Scientist: The target is a bacterial protein containing an allophanate hydrolase C-terminal domain. Its sequence is MPLIFLNGSAMRGGPLNHLLHGAPFAGEAKTAPRYRFFSVGDRFPGLDPAADGGNSISGELFDVPMDVLREHLLPAEPPELELGAIELDDGRSVLSMVLRKPPTSYPELIDITRVGSWQKYREGAE
The starting binder is a nanobody: QVQLVESGGGLVQAEGSLRLSCLVSGDIFIWGRLGWYRQAPGKQREFVARIPNKRRIKYADSVRGRFTISKDNSKKTLYLQMGSLQPEDTAVYYCRLDIVRDYWGQGTQVTVSS

Structure prediction before any mutation:
Amino acid sequence: MPLIFLNGSAMRGGPLNHLLHGAPFAGEAKTAPRYRFFSVGDRFPGLDPAADGGNSISGELFDVPMDVLREHLLPAEPPELELGAIELDDGRSVLSMVLRKPPTSYPELIDITRVGSWQKYREGAE
Amino acid sequence: QVQLVESGGGLVQAEGSLRLSCLVSGDIFIWGRLGWYRQAPGKQREFVARIPNKRRIKYADSVRGRFTISKDNSKKTLYLQMGSLQPEDTAVYYCRLDIVRDYWGQGTQVTVSS
Repeated sequence: MPLIFLNGSAMRGGPLNHLLHGAPFAGEAKTAPRYRFFSVGDRFPGLDPAADGGNSISGELFDVPMDVLREHLLPAEPPELELGAIELDDGRSVLSMVLRKPPTSYPELIDITRVGSWQKYREGAE
Repeated sequence: QVQLVESGGGLVQAEGSLRLSCLVSGDIFIWGRLGWYRQAPGKQREFVARIPNKRRIKYADSVRGRFTISKDNSKKTLYLQMGSLQPEDTAVYYCRLDIVRDYWGQGTQVTVSS
């Protein structure tokens, strides 16, 4: 059963959390300090590996069955994101939605790596 | 379930003021881009203002300087303070919250008489 790192609308209390169909919450987590984080058209976040620099990005882990992932979570994800693998700050590798490359048709991208949290960004953090 | 409920519309004389409110039910208020749109009779729905956060506020050129968008996270309420109203501002005003998908209110009528 894959472990998935969520950093946007499917987290607990988020409007898309129901798409997890009750998949078990496995704790709060942070990425390794090597990721950039973007606001995509100010509608959802996008995670991107950094060549150098970057930050630890806050999120949540869920044990998401493959049929829930295939049938419910992935079809609801925006076309700007794709499924990939990322490293957590404790060294584990987990699945996560990451920014699709190249983003030639992306809405405005705003670098929010310093904020490191979608919820904090929405609340007005810089 | 998610509902957006507008209030504060009504009839007002030209140069008058109104404040619209949009109450968002549920815990989704902070997740999406909040904004106001309007639709006059016989016209397409048009953008008025949006507030992703305090630093990213945007207005349509036709309302800049007259309208102020704001929000109160604790009350889960979006506001539109409308000043210096003109007959051309007459429309149904809609609250919108957009994420991966869009949520709309039912609208509130604003009528500006001369």
What does the site look like?

Colleague: Numbering each chain sequentially, the target offers a loop around P15, a charged stretch at D42 and R43, and a helix bearing W118 and R122. All structures and outcomes here are computed, not measured.

Scientist: Is R33W, in the binder's CDR1, predicted to be better, worse or the same as the starting design?

Colleague: Worse. R33 hydrogen-bonds to the backbone of target G41 and lies against D42 and R43. Tryptophan yields no reliable pose, perhaps because its rigid ring fits this polar patch badly. The starting design remains the incumbent.

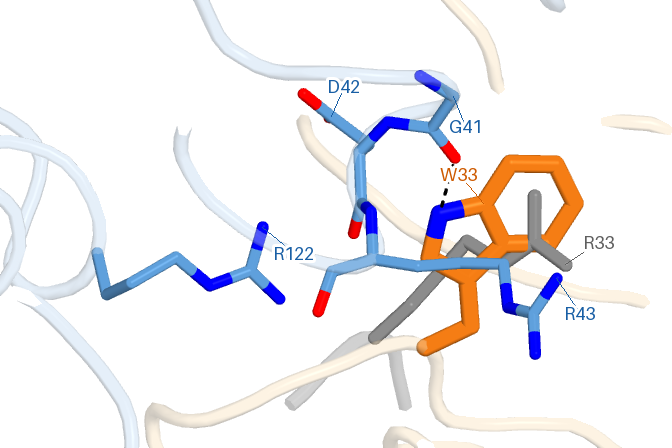
R33W beside target G41, D42, R43 and R122, with the old side chain gray, the new one orange and the target's residues blue. Dashes in these pictures mark polar contacts in a single prediction; the text counts only contacts that most of the models share.

Scientist: Would the CDR1 variant I28S be expected to outcompete the incumbent?

Colleague: Yes, plausibly it would. Isoleucine rests against target P15, while serine only grazes it, so the contacts don't explain the gain. I28S is carried forward.

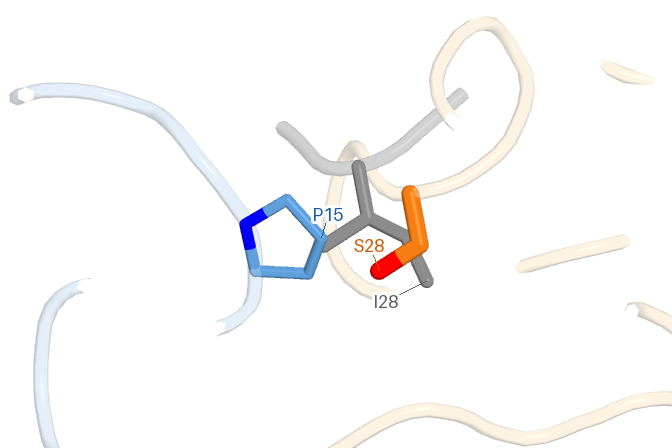
I28S beside target P15.

Scientist: Does G32T, also in CDR1, leave predicted affinity intact?

Colleague: No, it drops. The backbone of G32 hydrogen-bonds to target R122, and with threonine the binder has no dependable placement. A branched side chain may crowd that close approach.

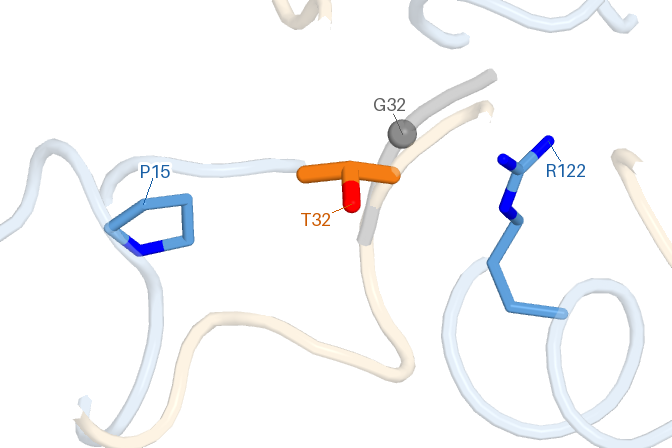
G32T with target P15 and R122.

Scientist: Is the CDR3 variant I99M predicted to be a poorer binder than the incumbent?

Colleague: No, a better one, and it takes over. Isoleucine touches target P15 and L16 and makes a backbone hydrogen bond to R43. Methionine keeps only P15, while binder V100 loses its bond to R43 and binder R55 stops leaning on target E126. A flexible chain may suit the proline surface, but the contacts don't account for the improvement.

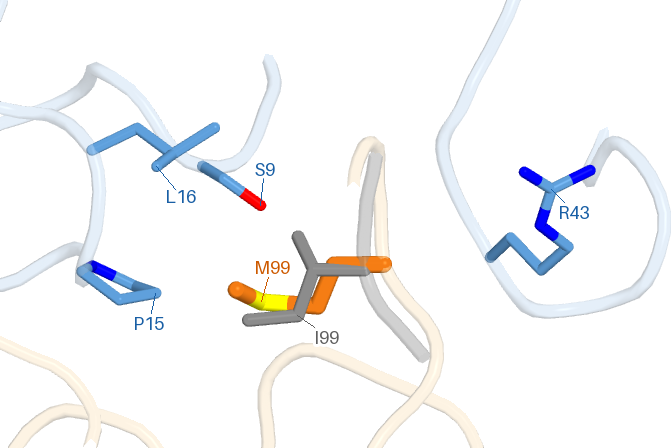
I99M with target S9, P15, L16 and R43.

Scientist: How does R33N compare in the predictions: better, worse or the same?

Colleague: Worse. In the incumbent, R33 bonds to target G41 and forms a salt bridge with E108, despite lying near the like-charged R43. Asparagine merely brushes G41, D42 and R122. It probably loses arginine's interactions without replacing them, and gains at binder I30, W31 and R55 don't compensate.

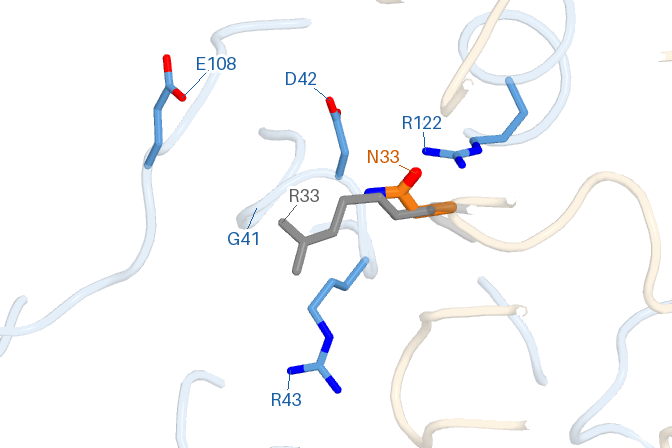
R33N with target G41, D42, R43, E108 and R122.

Scientist: Would D98G with Y103G, both in CDR3, be expected to beat the incumbent?

Colleague: No, plausibly it would lose heavily. D98 sits against the oppositely charged target R43, and Y103 skims target L16. The variant finds no convincing pose. The glycines may loosen the loop, though neither mutation can be blamed individually.

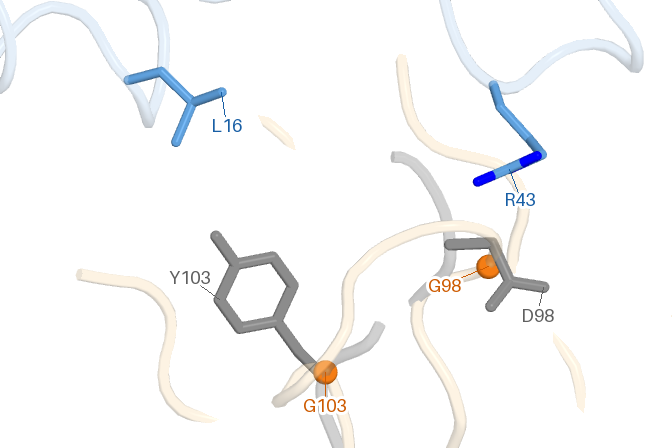
D98G and Y103G, laid onto the earlier design's pose, with target L16 and R43.

Scientist: Does computed affinity survive G32N?

Colleague: No, it falls sharply. Where glycine bonds to target R122 through its backbone, asparagine leaves the pose uncertain. It is polar and, unlike threonine, doesn't branch beside the backbone, so size looks like the shared problem.

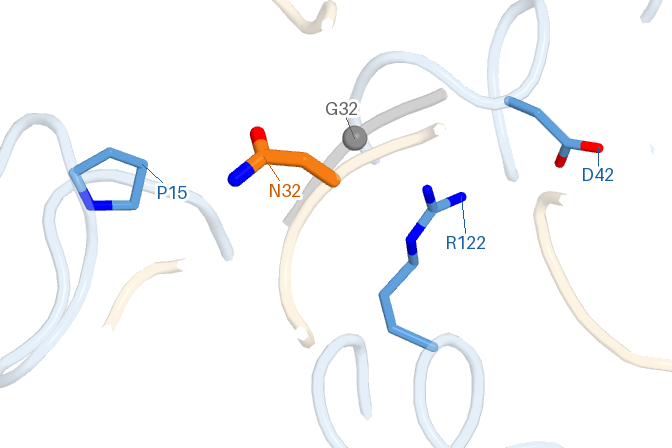
G32N with target P15, D42 and R122.

Scientist: Is R33H a poorer binder in the model?

Colleague: Yes, much poorer, and no trustworthy pose emerges. Histidine is shorter than arginine and mostly neutral, so it is unlikely to reproduce the links to target G41 and E108.

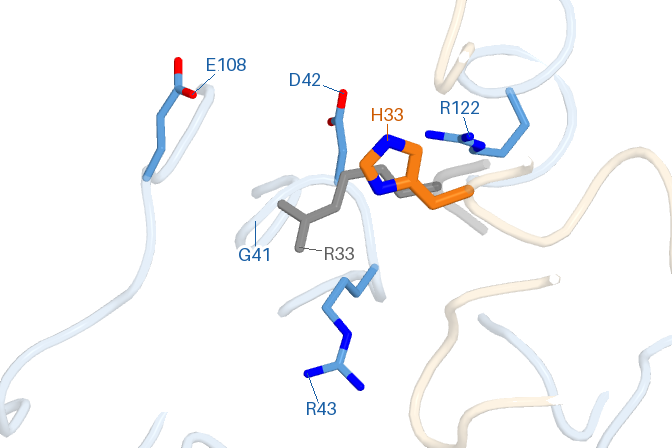
R33H with target G41, D42, R43, E108 and R122.

Scientist: Is R33N together with the reversion M99I predicted to be better, worse or the same?

Colleague: Far worse. N33 touches target D42 but lacks arginine's bond and salt bridge. I99 regains its backbone bond to target R43, and binder D98 forms a salt bridge there, yet binder V100 loses target F44 and P78. R33N alone costs less, which again suggests methionine is preferable at 99.

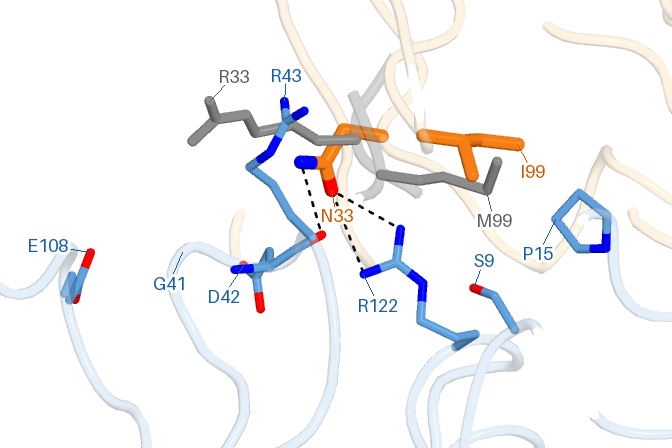
R33N and M99I with target S9, P15, G41, D42, R43, E108 and R122.

Scientist: Would G32A be expected to outcompete the incumbent?

Colleague: No, plausibly it would lose. Alanine keeps the backbone bond to target R122, but binder I30 loses its own, even as binder N53 and R55 gain bonds to target Y121 and G124. Even a methyl group seems to shift the loop.

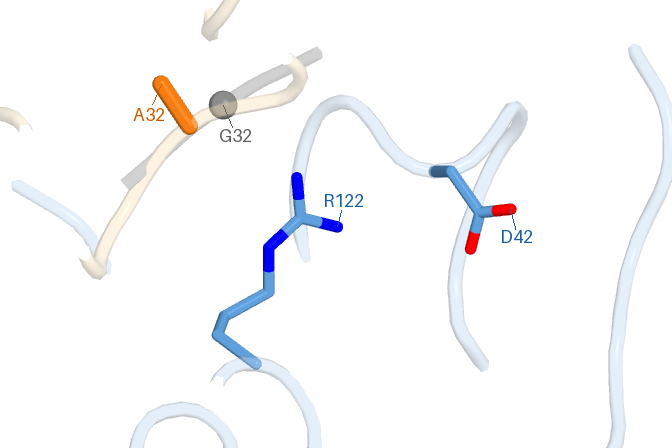
G32A with target D42 and R122.

Scientist: Do I30M and W31Y together leave predicted affinity intact?

Colleague: No, it declines. In this CDR1 pair, M30 lies against target R122 and E123 in place of I30's backbone bond to R122. Y31 keeps tryptophan's contacts with target G8, S9, G14, P15 and W118, but misses M11. Either the lost bond or the smaller ring could be responsible.

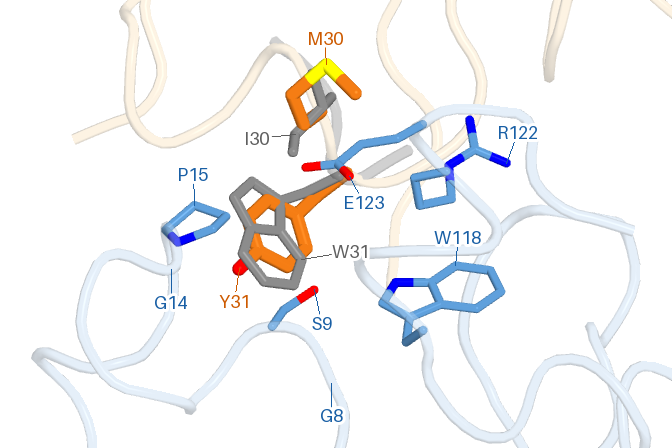
I30M and W31Y with target G8, S9, G14, P15, W118, R122 and E123.

Scientist: Is the CDR3 variant V100W predicted to bind more poorly?

Colleague: Yes, far more poorly. Valine nestles among target L16, F44 and P78, whereas tryptophan gives no credible pose. That hydrophobic patch probably lacks room for so large a ring.

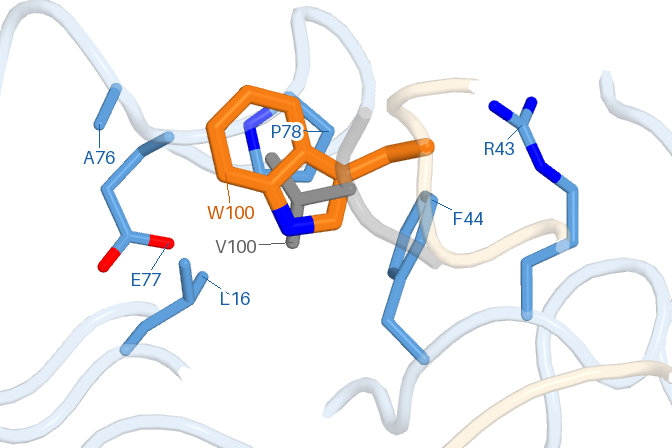
V100W with target L16, R43, F44, A76, E77 and P78.

Scientist: Is G32S computed to be better, worse or the same?

Colleague: Worse. Like alanine, serine retains the backbone bond to target R122 while binder I30 loses its bond. New contacts at binder I30, W31 and R33 don't offset this. Small side chains apparently disturb the loop, and larger ones unsettle the whole pose.

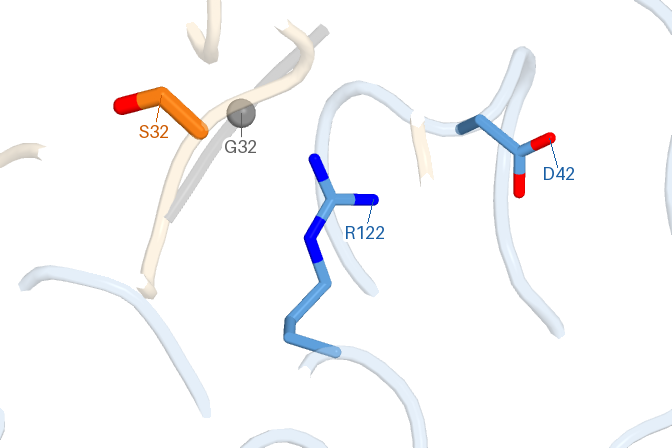
G32S with target D42 and R122.

Scientist: Would R56Y, in CDR2, be expected to outdo the incumbent?

Colleague: No, it would probably lose. R56 forms salt bridges with target D42 and E108 and rests on I110. Tyrosine makes no lasting contact, although binder N53 and K54 now meet target Y121. The acidic pair seems to favor a long, positive side chain.

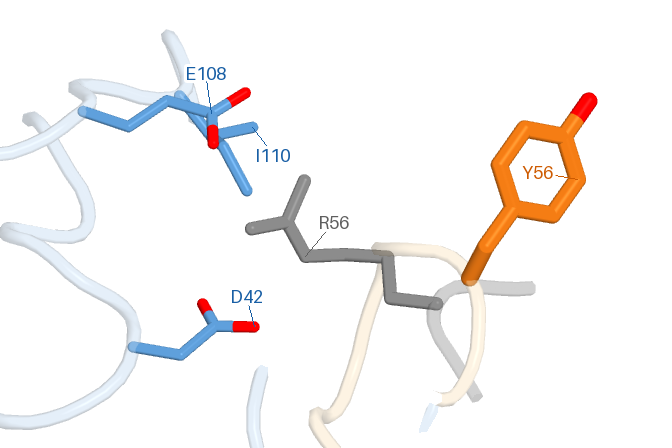
R56Y with target D42, E108 and I110.

Scientist: Does W31M preserve predicted affinity?

Colleague: No, it weakens. Tryptophan spans the target from G8 and M11 to P15 and W118. Methionine keeps just P15 and a backbone bond to W118. A broad, flat ring likely covers this glycine-rich surface better than a thin chain.

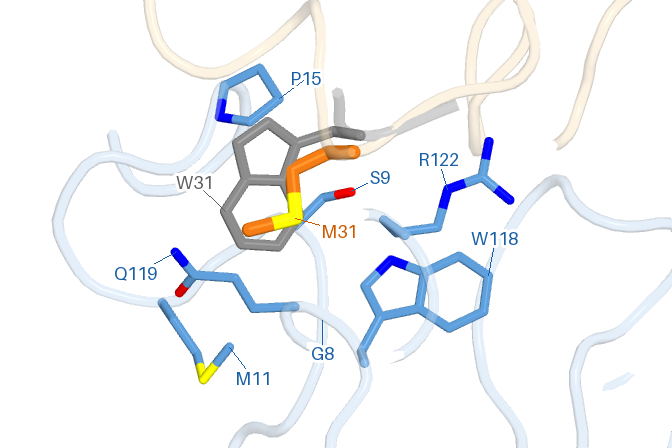
W31M with target G8, S9, M11, P15, W118, Q119 and R122.

Scientist: Is R33H with D98W a poorer binder in the predictions?

Colleague: Yes, by a wide margin. Both original residues lie against target R43, and replacing them leaves no reliable pose. R33H alone does similar damage, so this says little about D98W.

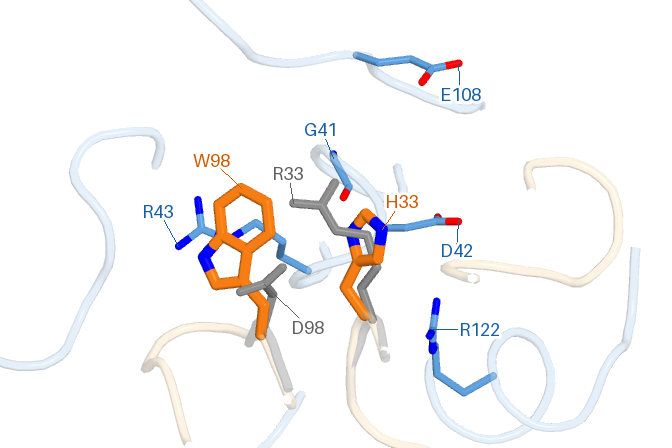
R33H and D98W with target G41, D42, R43, E108 and R122.

Scientist: Is R33A with the CDR2 mutation P52F predicted to be better, worse or the same?

Colleague: Far better, and it becomes the incumbent. A33 only grazes target D42, giving up the E108 salt bridge but also the like-charge encounter with R43. P52 touches target D42 and bonds to R122 through its backbone; F52 instead lies against D42, W118, Y121 and R122. Binder R50 now bonds to target G41, and binder N53 to Y121, although binder G32 loses its R122 bond and binder V100 loses P78. Alanine may make room for a ring that suits the helix's aromatic face, but neither mutation appears alone, so the credit belongs to the pair.

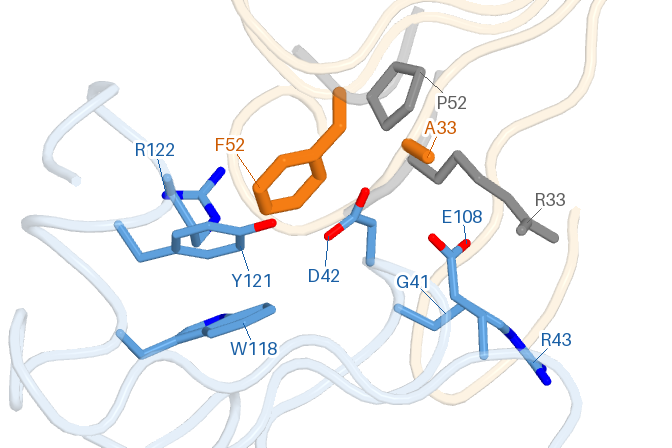
R33A and P52F with target G41, D42, R43, E108, W118, Y121 and R122.

Scientist: Which design is best overall?

Colleague: That last variant, carrying I28S, R33A, P52F and I99M. It is predicted to bind far better than the start, with a confidently modelled interface. Its sequence is QVQLVESGGGLVQAEGSLRLSCLVSGDSFIWGALGWYRQAPGKQREFVARIFNKRRIKYADSVRGRFTISKDNSKKTLYLQMGSLQPEDTAVYYCRLDMVRDYWGQGTQVTVSS

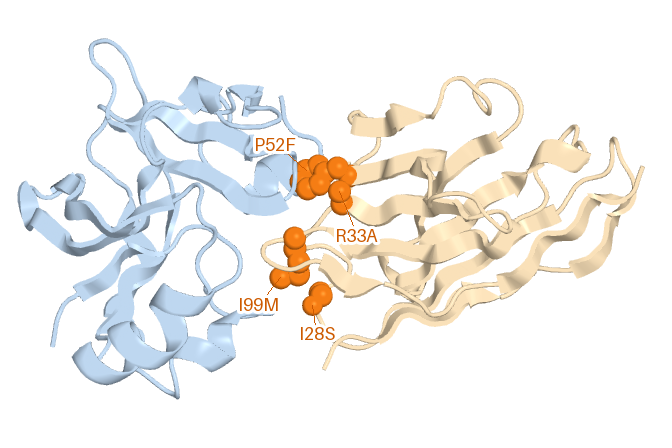
The whole final complex, with the target pale blue, the binder pale orange and the side chains that differ from the start as orange spheres.

Scientist: What does this target want from a binder?

Colleague: The predictions favor aromatic cover: tryptophan at binder 31 across target P15 and W118, and phenylalanine at 52, paired with alanine at 33, against the helix. They favor serine at 28, methionine at 99 beside target P15, and a compact valine at 100 against target L16 and F44. Around these, binder R56 pairs with target D42 and E108, binder R55 with target E126, and binder D98 and D102 face target R43.

They disfavor every replacement tried for glycine 32, a bulky ring at 100, losing the charge at 56, and the double glycine in CDR3. With proline at 52, tryptophan, histidine and asparagine at 33 all fare worse than arginine, so those two positions are best considered together.